# Binding the arginine-rich face of an Actinomycetes YlxR domain protein

The surface covered by the binder was crowded with arginines, spread over the strands, loops and helices of a YlxR domain-containing protein from Actinomycetes. A 64-residue minibinder lay across it with two helices. All structures and binding outcomes described here were predicted by computation, and none was measured.

Target sequence: MVPVRTCIGSRRRASRSSLLRVVALSDGRVVADPKAVMPGRGAWLTPTVDAYDLAVKRRAFRRALRLDRDPDTSAVLDHIVGLPETTTERPDMTEQAERLMDN

Starting binder: NPKLSPPEAILAAYYRPILERIADYINRRADYYRRNPGRDAERIINRLESALDLIDFIILEILD

Backbone model:
């Protein structure tokens, strides 16, 4: 029997391997945990923009992660759409962007 | 759930904090295995997270 989890956006159950784990950080952000290894309170989301939008509309990140206010979930959306998960401490990305812009 | 009857609302207020404490304990156990991976850590984490999924279903879909 394969592990099954509940998507917080669609409220449908699916295999764990088809879902993205999301984790609340102490600074008020929610981030993607695609290997399901980060410590902390987690929830599961179908990795589609539609499921993400449902989760935002339903306040599901706040509710499932037991938060006092709606968190910043932009890192989860960035992961789903394939953008790099950039921190403010990533100067390497800035150097690459400057090279492209200097053409 | 906005359709909880008054007796159901009393049960929800009583059991929600108990279930949240149990979920916190189970999550701390899962976090131990995330920080200390071993041969069985993935299997144990999966079982603990399955329990969390059921508890979260009860809290979010039945008691809320």
């Amino acid at each position: 029997m394969v592990p099954v989890r509940t998507c917080i956006g669609s409220r449908r159950r699916a295999s764990r391997s088809s879902l993205l784990r999301v984790v609340a950080l102490s600074d008020g952000r929610v981030v993607a945990d695609p290997k399901a290894v980060m410590p902390g309170r987690g929830a599961w989301l179908t990795p589609t923009v539609d499921a993400y939008d449902l989760a935002v509309k339903r306040r599901a990140f706040r509710r499932a992660l037991r938060l006092d206010r709606d968190p910043d979930t932009s890192a989860v959306l960035d992961h789903i759409v394939g953008l790099p998960e950039t921190t403010t401490e990533r100067p390497d990305m800035t150097e690459q962007a400057e090279r492209l812009m200097d053409n | 759930n906005p359709k909880l009857s008054p007796p159901e609302a009393i049960l929800a207020a009583y059991y929600r904090p108990i279930l949240e404490r149990i979920a916190d304990y189970i999550n701390r156990r899962a976090d131990y295995y995330r920080r200390n991976p071993g041969r069985d850590a993935e299997r144990i984490i999966n079982r603990l997270e399955s329990a969390l999924d059921l508890i979260d279903f009860i809290i979010l879909e039945i008691l809320d």

Each variant was compared with the parent sequence, meaning the best design up to that point.

## The target's central loop and first strand

R34Q was predicted to make the binder far less sticky toward the target. In the binder's first helix, Arg34 had rested against the target's loop residue Val37, close to the like charge of target Arg21. Glutamine removed that apparent repulsion, yet the variant had no reliable placement. The long arginine side chain may have been worth more than its charge cost.

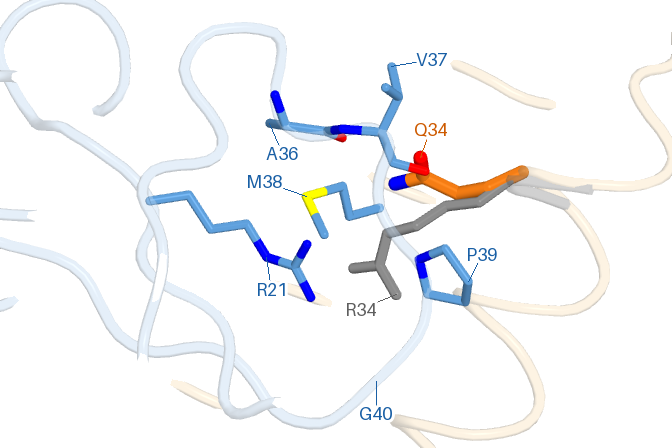
R34Q laid onto the parent's pose near target Arg21 and Val37, with the old side chain gray, the new one orange and target residues blue. Only one of the repeated predictions is pictured each time, with dashes for its possible hydrogen bonds; the text follows the consensus of the predictions, so the two can differ.

The N46F edit seemed to hurt predicted binding. Asn46, in the binder's second helix, had hydrogen-bonded to target Arg16 and made a backbone hydrogen bond with target Arg5. No dependable pose emerged with phenylalanine, whose bulky ring cannot replace an amide's hydrogen bonding and probably suited this polar spot poorly.

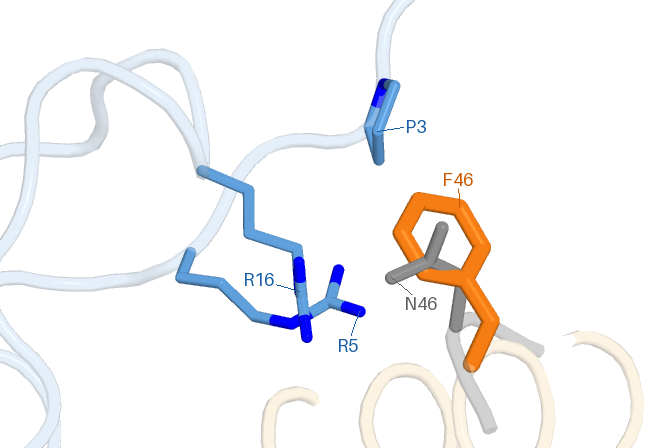
N46F with target Pro3, Arg5 and Arg16.

In modelled binding, the D53G variant was impaired. Further along the second helix, binder Asp53 had lain against target Arg5, hydrogen-bonded to Thr6 and its backbone, and formed a salt bridge with Arg13. The glycine variant could not be placed with certainty. Losing the carboxylate was the likely cause, although glycine also tends to weaken helices.

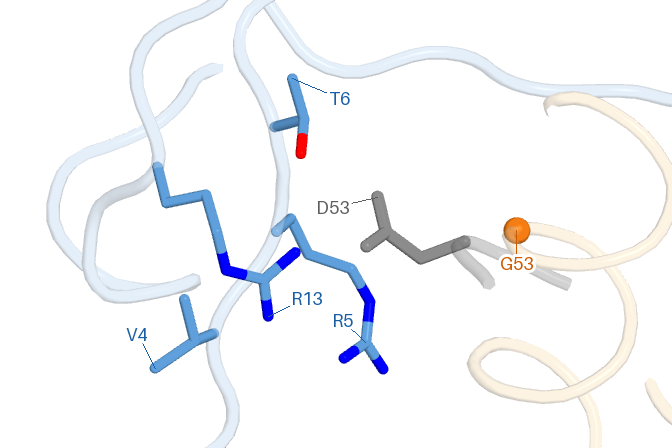
D53G with target Arg5, Thr6 and Arg13.

## The surface around target Arg41 and Arg21

With D24K, predicted binding improved. Asp24, in the binder's first helix, had formed a salt bridge with target Arg41, whereas Lys24 had no persistent contact with the target. The contacts did not explain why giving up a charge pair helped. D24K was carried into the parent sequence.

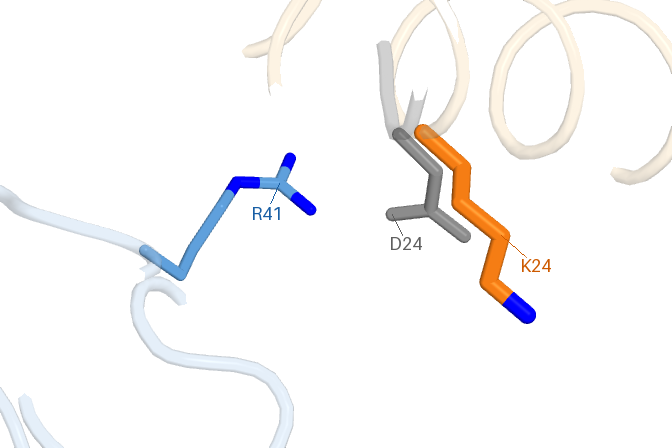
D24K with target Arg41.

For the binder carrying E20R+D53E, the computed association was strongly disfavored relative to the parent sequence. Glu20, in the binder's first helix, had lain against target Arg66 in a salt bridge, and Asp53 had held target Arg5, Thr6 and Arg13. The variant had no trustworthy pose. Arginine at position 20 could have repelled the target's Arg66, and glutamate at 53 could have overshot the partners that aspartate reached. Neither edit could be blamed separately.

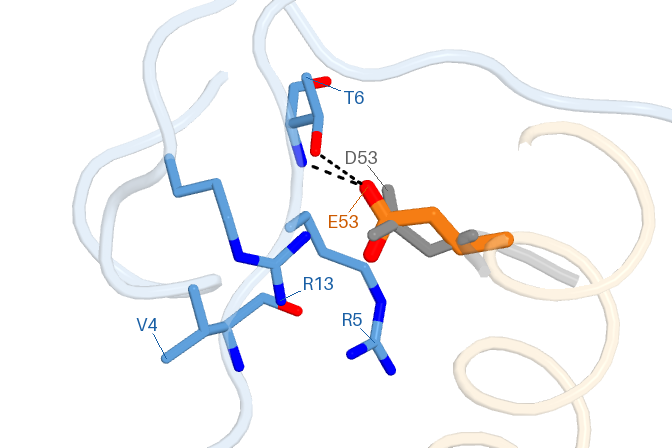
The D53E edit with target Arg5, Thr6 and Arg13.

With E49P, the binder's modelled hold on the target loosened greatly. In this parent, Glu49 of the binder's second helix had formed a salt bridge with target Arg21. The proline variant found no settled position. Besides removing the charge, proline lacks the backbone NH that a helix needs, so it may have distorted the helix carrying binder Asn46 and Asp53.

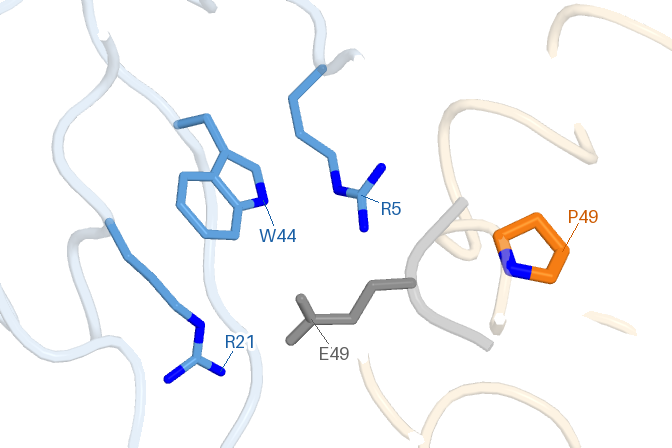
E49P laid onto the parent's pose, with target Arg5, Arg21 and Trp44.

N27E+E49Q was predicted to leave the binder much less sticky. Asn27, in the binder's first helix, had leaned on target Arg41, while Glu49 had paired with target Arg21. One edit added an acid near an arginine and the other took one away, and the resulting pose was unreliable. The contacts could not show which edit was responsible, or whether both were.

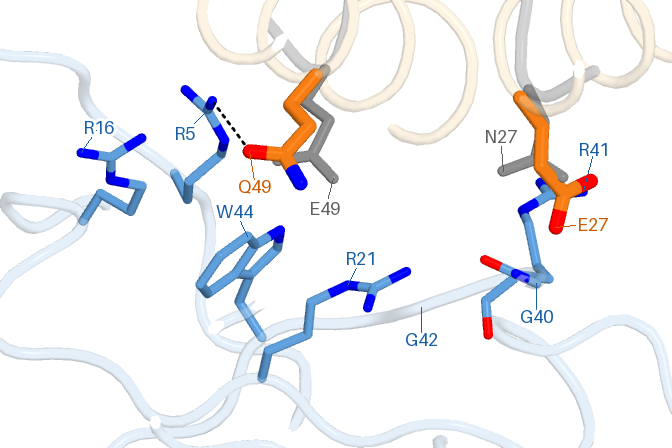
N27E+E49Q with target Arg5, Arg21 and Arg41.

The A23S edit seemed to help in the predictions. Ala23, in the binder's first helix, had only grazed target Arg41, and Ser23 formed a hydrogen bond with it. A hydroxyl can accept a hydrogen bond from arginine while adding little bulk, which plausibly explained the gain. Binder Glu20 lost its close packing against target Arg66, but the net result was favorable, and A23S joined D24K in the parent sequence.

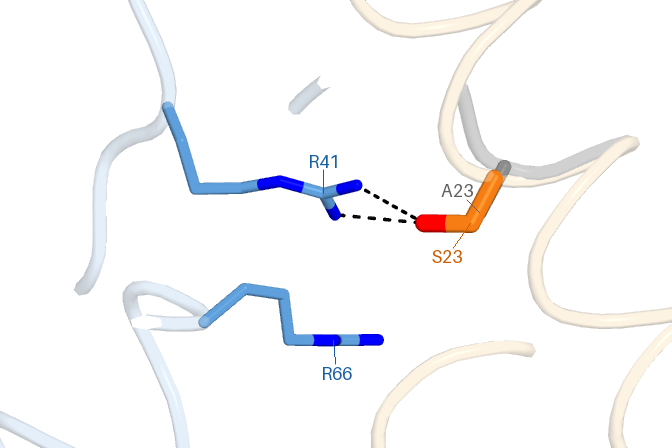
A23S with target Arg41 and Arg66, the earlier binder laid onto the new pose.

## The second helix and the target's Pro39 loop

Expected binding of the L60Q variant was severely impaired. Leu60, near the end of the binder's second helix, had nestled against the target's helical residues Arg63 and Ala64, with a backbone hydrogen bond to Arg63. Glutamine gave no convincing pose. Alanine and the hydrocarbon stem of arginine offer a small nonpolar patch, which leucine probably covered better than an amide could.

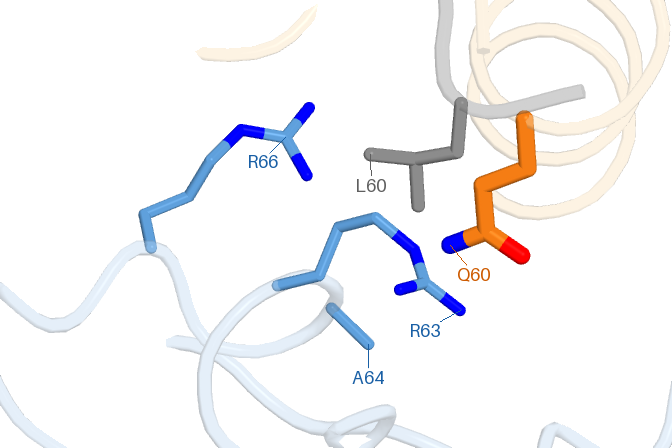
L60Q with target Arg63, Ala64 and Arg66.

As for D53W, predicted binding suffered badly. Binder Asp53 had again been engaging target Arg5, Thr6 and Arg13, and the tryptophan variant could not be reliably placed. A large neutral ring could neither keep the salt bridge nor accept hydrogen bonds as a carboxylate does. Together with the glycine result, this suggested that the site needed aspartate's chemistry, which added bulk could not replace.

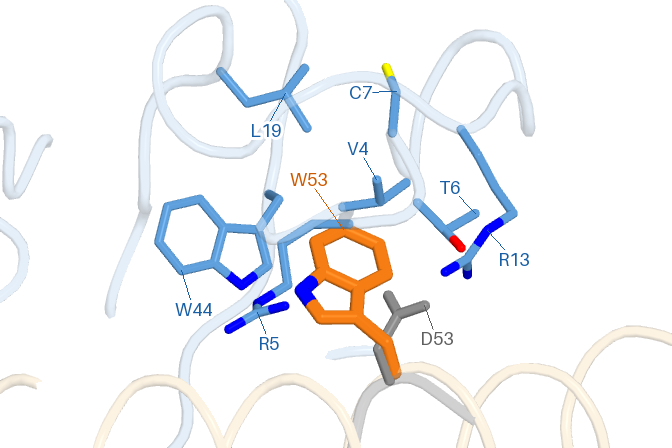
D53W laid onto the parent's pose, with target Arg5, Thr6, Arg13 and Trp44.

For the binder carrying D31S+E49A, the modelled association was favored over that of the parent sequence. Ser31, in the binder's first helix, kept what Asp31 had done, resting on target Pro39 and hydrogen-bonding to the backbone of Gly40. Binder Glu49 had been paired with target Arg5 in this parent, and Ala49 merely brushed that residue.

Elsewhere, binder Ser23 gained a hydrogen bond to target Arg66, and binder Arg34 gained contact with target Arg21 and a hydrogen bond to the backbone of Ala36. Binder Asp64 lost its salt bridge with target Arg63. The smaller side chains may have let the binder settle differently, though neither edit could be credited alone. An acid at position 49 was evidently dispensable in this combination, so charge loss alone was a doubtful explanation for the earlier proline and glutamine results. Both edits were carried forward.

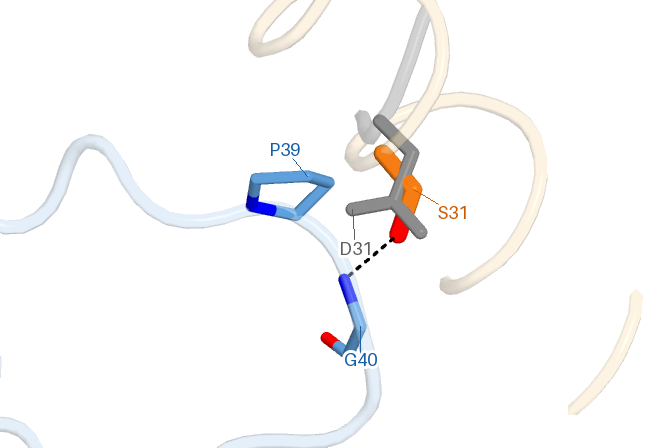
The D31S edit with target Pro39 and Gly40.

## The two ends of the interface

With F57M+L60A, the binder's computed grip loosened sharply. In the binder's second helix, Phe57 had made only glancing contact with target Thr6, while Leu60 had covered target Arg63 and Ala64. The variant's placement was uncertain. Alanine may have been too short to cover that patch, in keeping with a need for leucine there, but replacing the phenylalanine ring could also have disturbed the binder's own packing.

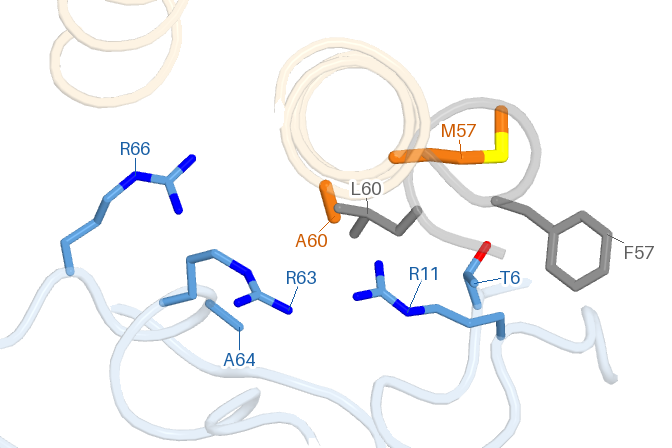
F57M+L60A with target Thr6, Arg63 and Ala64.

R34I made the binder far less sticky in the predictions. By this stage, binder Arg34 lay along target Arg21, Val37, Met38 and Pro39 and hydrogen-bonded to the backbone of Ala36. Isoleucine yielded no credible pose. Since a polar and a nonpolar replacement had both fared poorly, arginine's reach, combined with its hydrogen-bonding tip, probably mattered more than the nearby like charge.

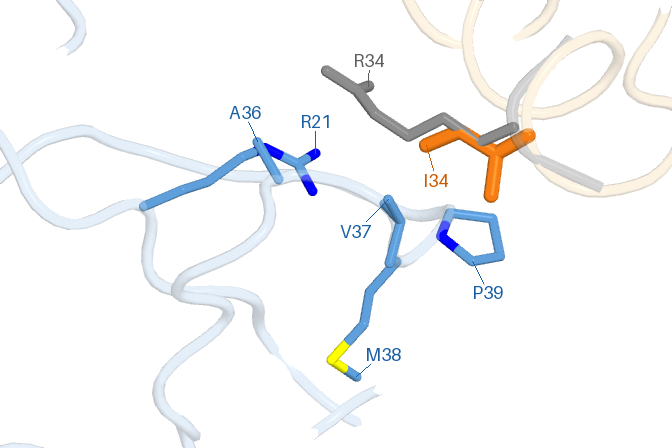
R34I laid onto the parent's pose, with target Arg21 and the loop from Ala36 to Pro39.

The L60K+D64N pair seemed to hurt predicted binding greatly. Binder Leu60 had sat against target Arg63 and Ala64, while Asp64, in the binder's terminal loop, had only skimmed Arg63. No stable placement was found. Lysine would have put a positive charge in place of a nonpolar contact beside an arginine. That made L60K the likelier cause, given the other results at position 60, though it was not tested alone.

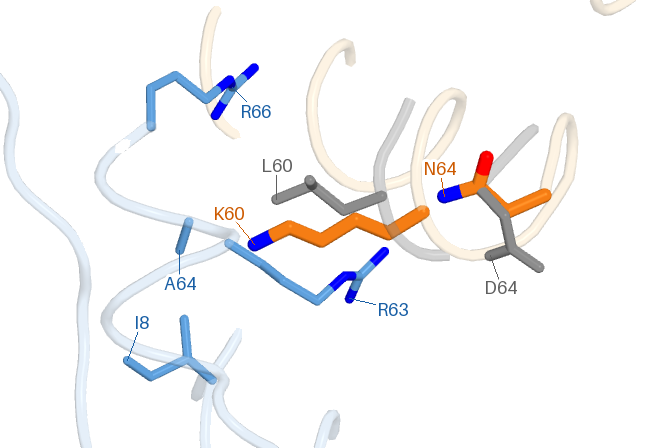
L60K+D64N laid onto the parent's pose, with target Arg63, Ala64 and Arg66.

## The second helix beside target Arg41 and Arg66

In computed binding, the L52V variant was heavily impaired. Leu52, in the binder's second helix, had been in only slight contact with target Arg41, and so was Val52. The losses appeared in the binder's first helix, where Ser23 no longer hydrogen-bonded to target Arg66, nor Arg34 to the backbone of target Ala36. Valine is shorter and less suited to helices, so it may have shifted how the two binder helices fitted together.

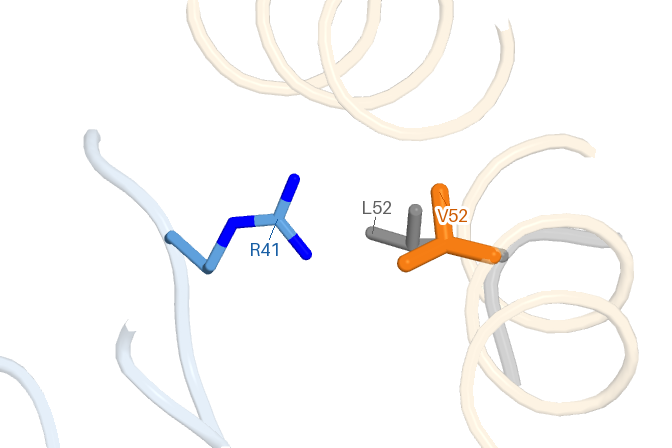
L52V with target Arg41.

With I59Q, expected binding suffered greatly. Ile59, in the binder's second helix, had scarcely reached target Arg66, and the glutamine variant had no well-defined pose. So faint a contact did not explain the loss. Isoleucine may instead have supported the binder's own nonpolar packing.

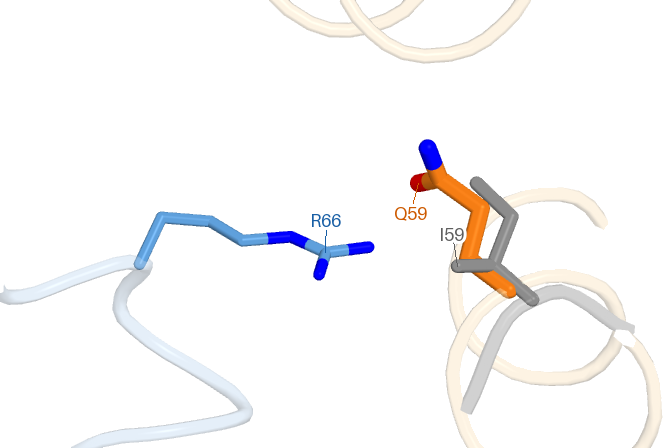
I59Q with target Arg66.

## What the target's surface wanted

The best design carried A23S+D24K+D31S+E49A. It was predicted to bind far better than the starting design, with a confidently modelled interface.

Final binder: NPKLSPPEAILAAYYRPILERISKYINRRASYYRRNPGRDAERIINRLASALDLIDFIILEILD

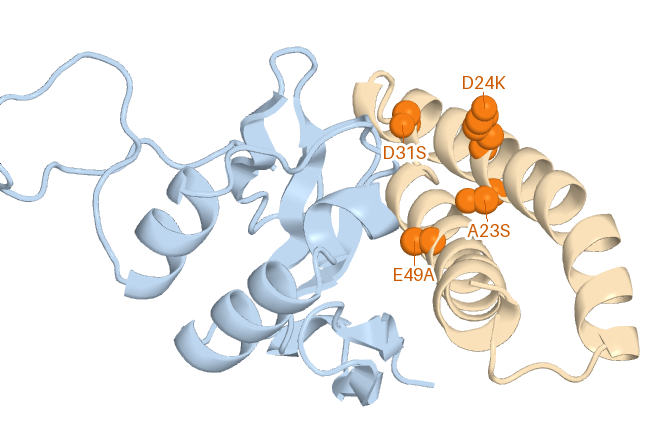
The final complex, with the target pale blue, the binder pale orange and the side chains that differ from the start as orange spheres.

On the binder's second helix, the predictions favored a short acid, Asp53, against target Arg5, Thr6 and Arg13, a polar Asn46 by target Arg5 and Arg16, and a nonpolar Leu60 over target Arg63 and Ala64. On the first helix, they favored the long Arg34 along the target's loop from Ala36 to Pro39 and a small hydroxyl, Ser23, between target Arg41 and Arg66. Binder Ser31 and Ala49 were favored as a pair.

The final model also paired binder Glu20 with target Arg66, binder Asp56 with target Arg41 and Arg66, and binder Glu61 with target Arg11 and Arg58, though none of these acids was edited alone. Even so, the predictions did not reward every acid on this basic surface, since the best design had shed those at binder positions 24, 31 and 49.

The predictions argued against aromatic bulk at binder positions 46 and 53, glycine at 53, proline at 49, a shorter side chain at 34 and a polar one at 60. They also favored keeping binder Leu52 and Ile59, whose slight contact with the target understated how much the modelled binding depended on them.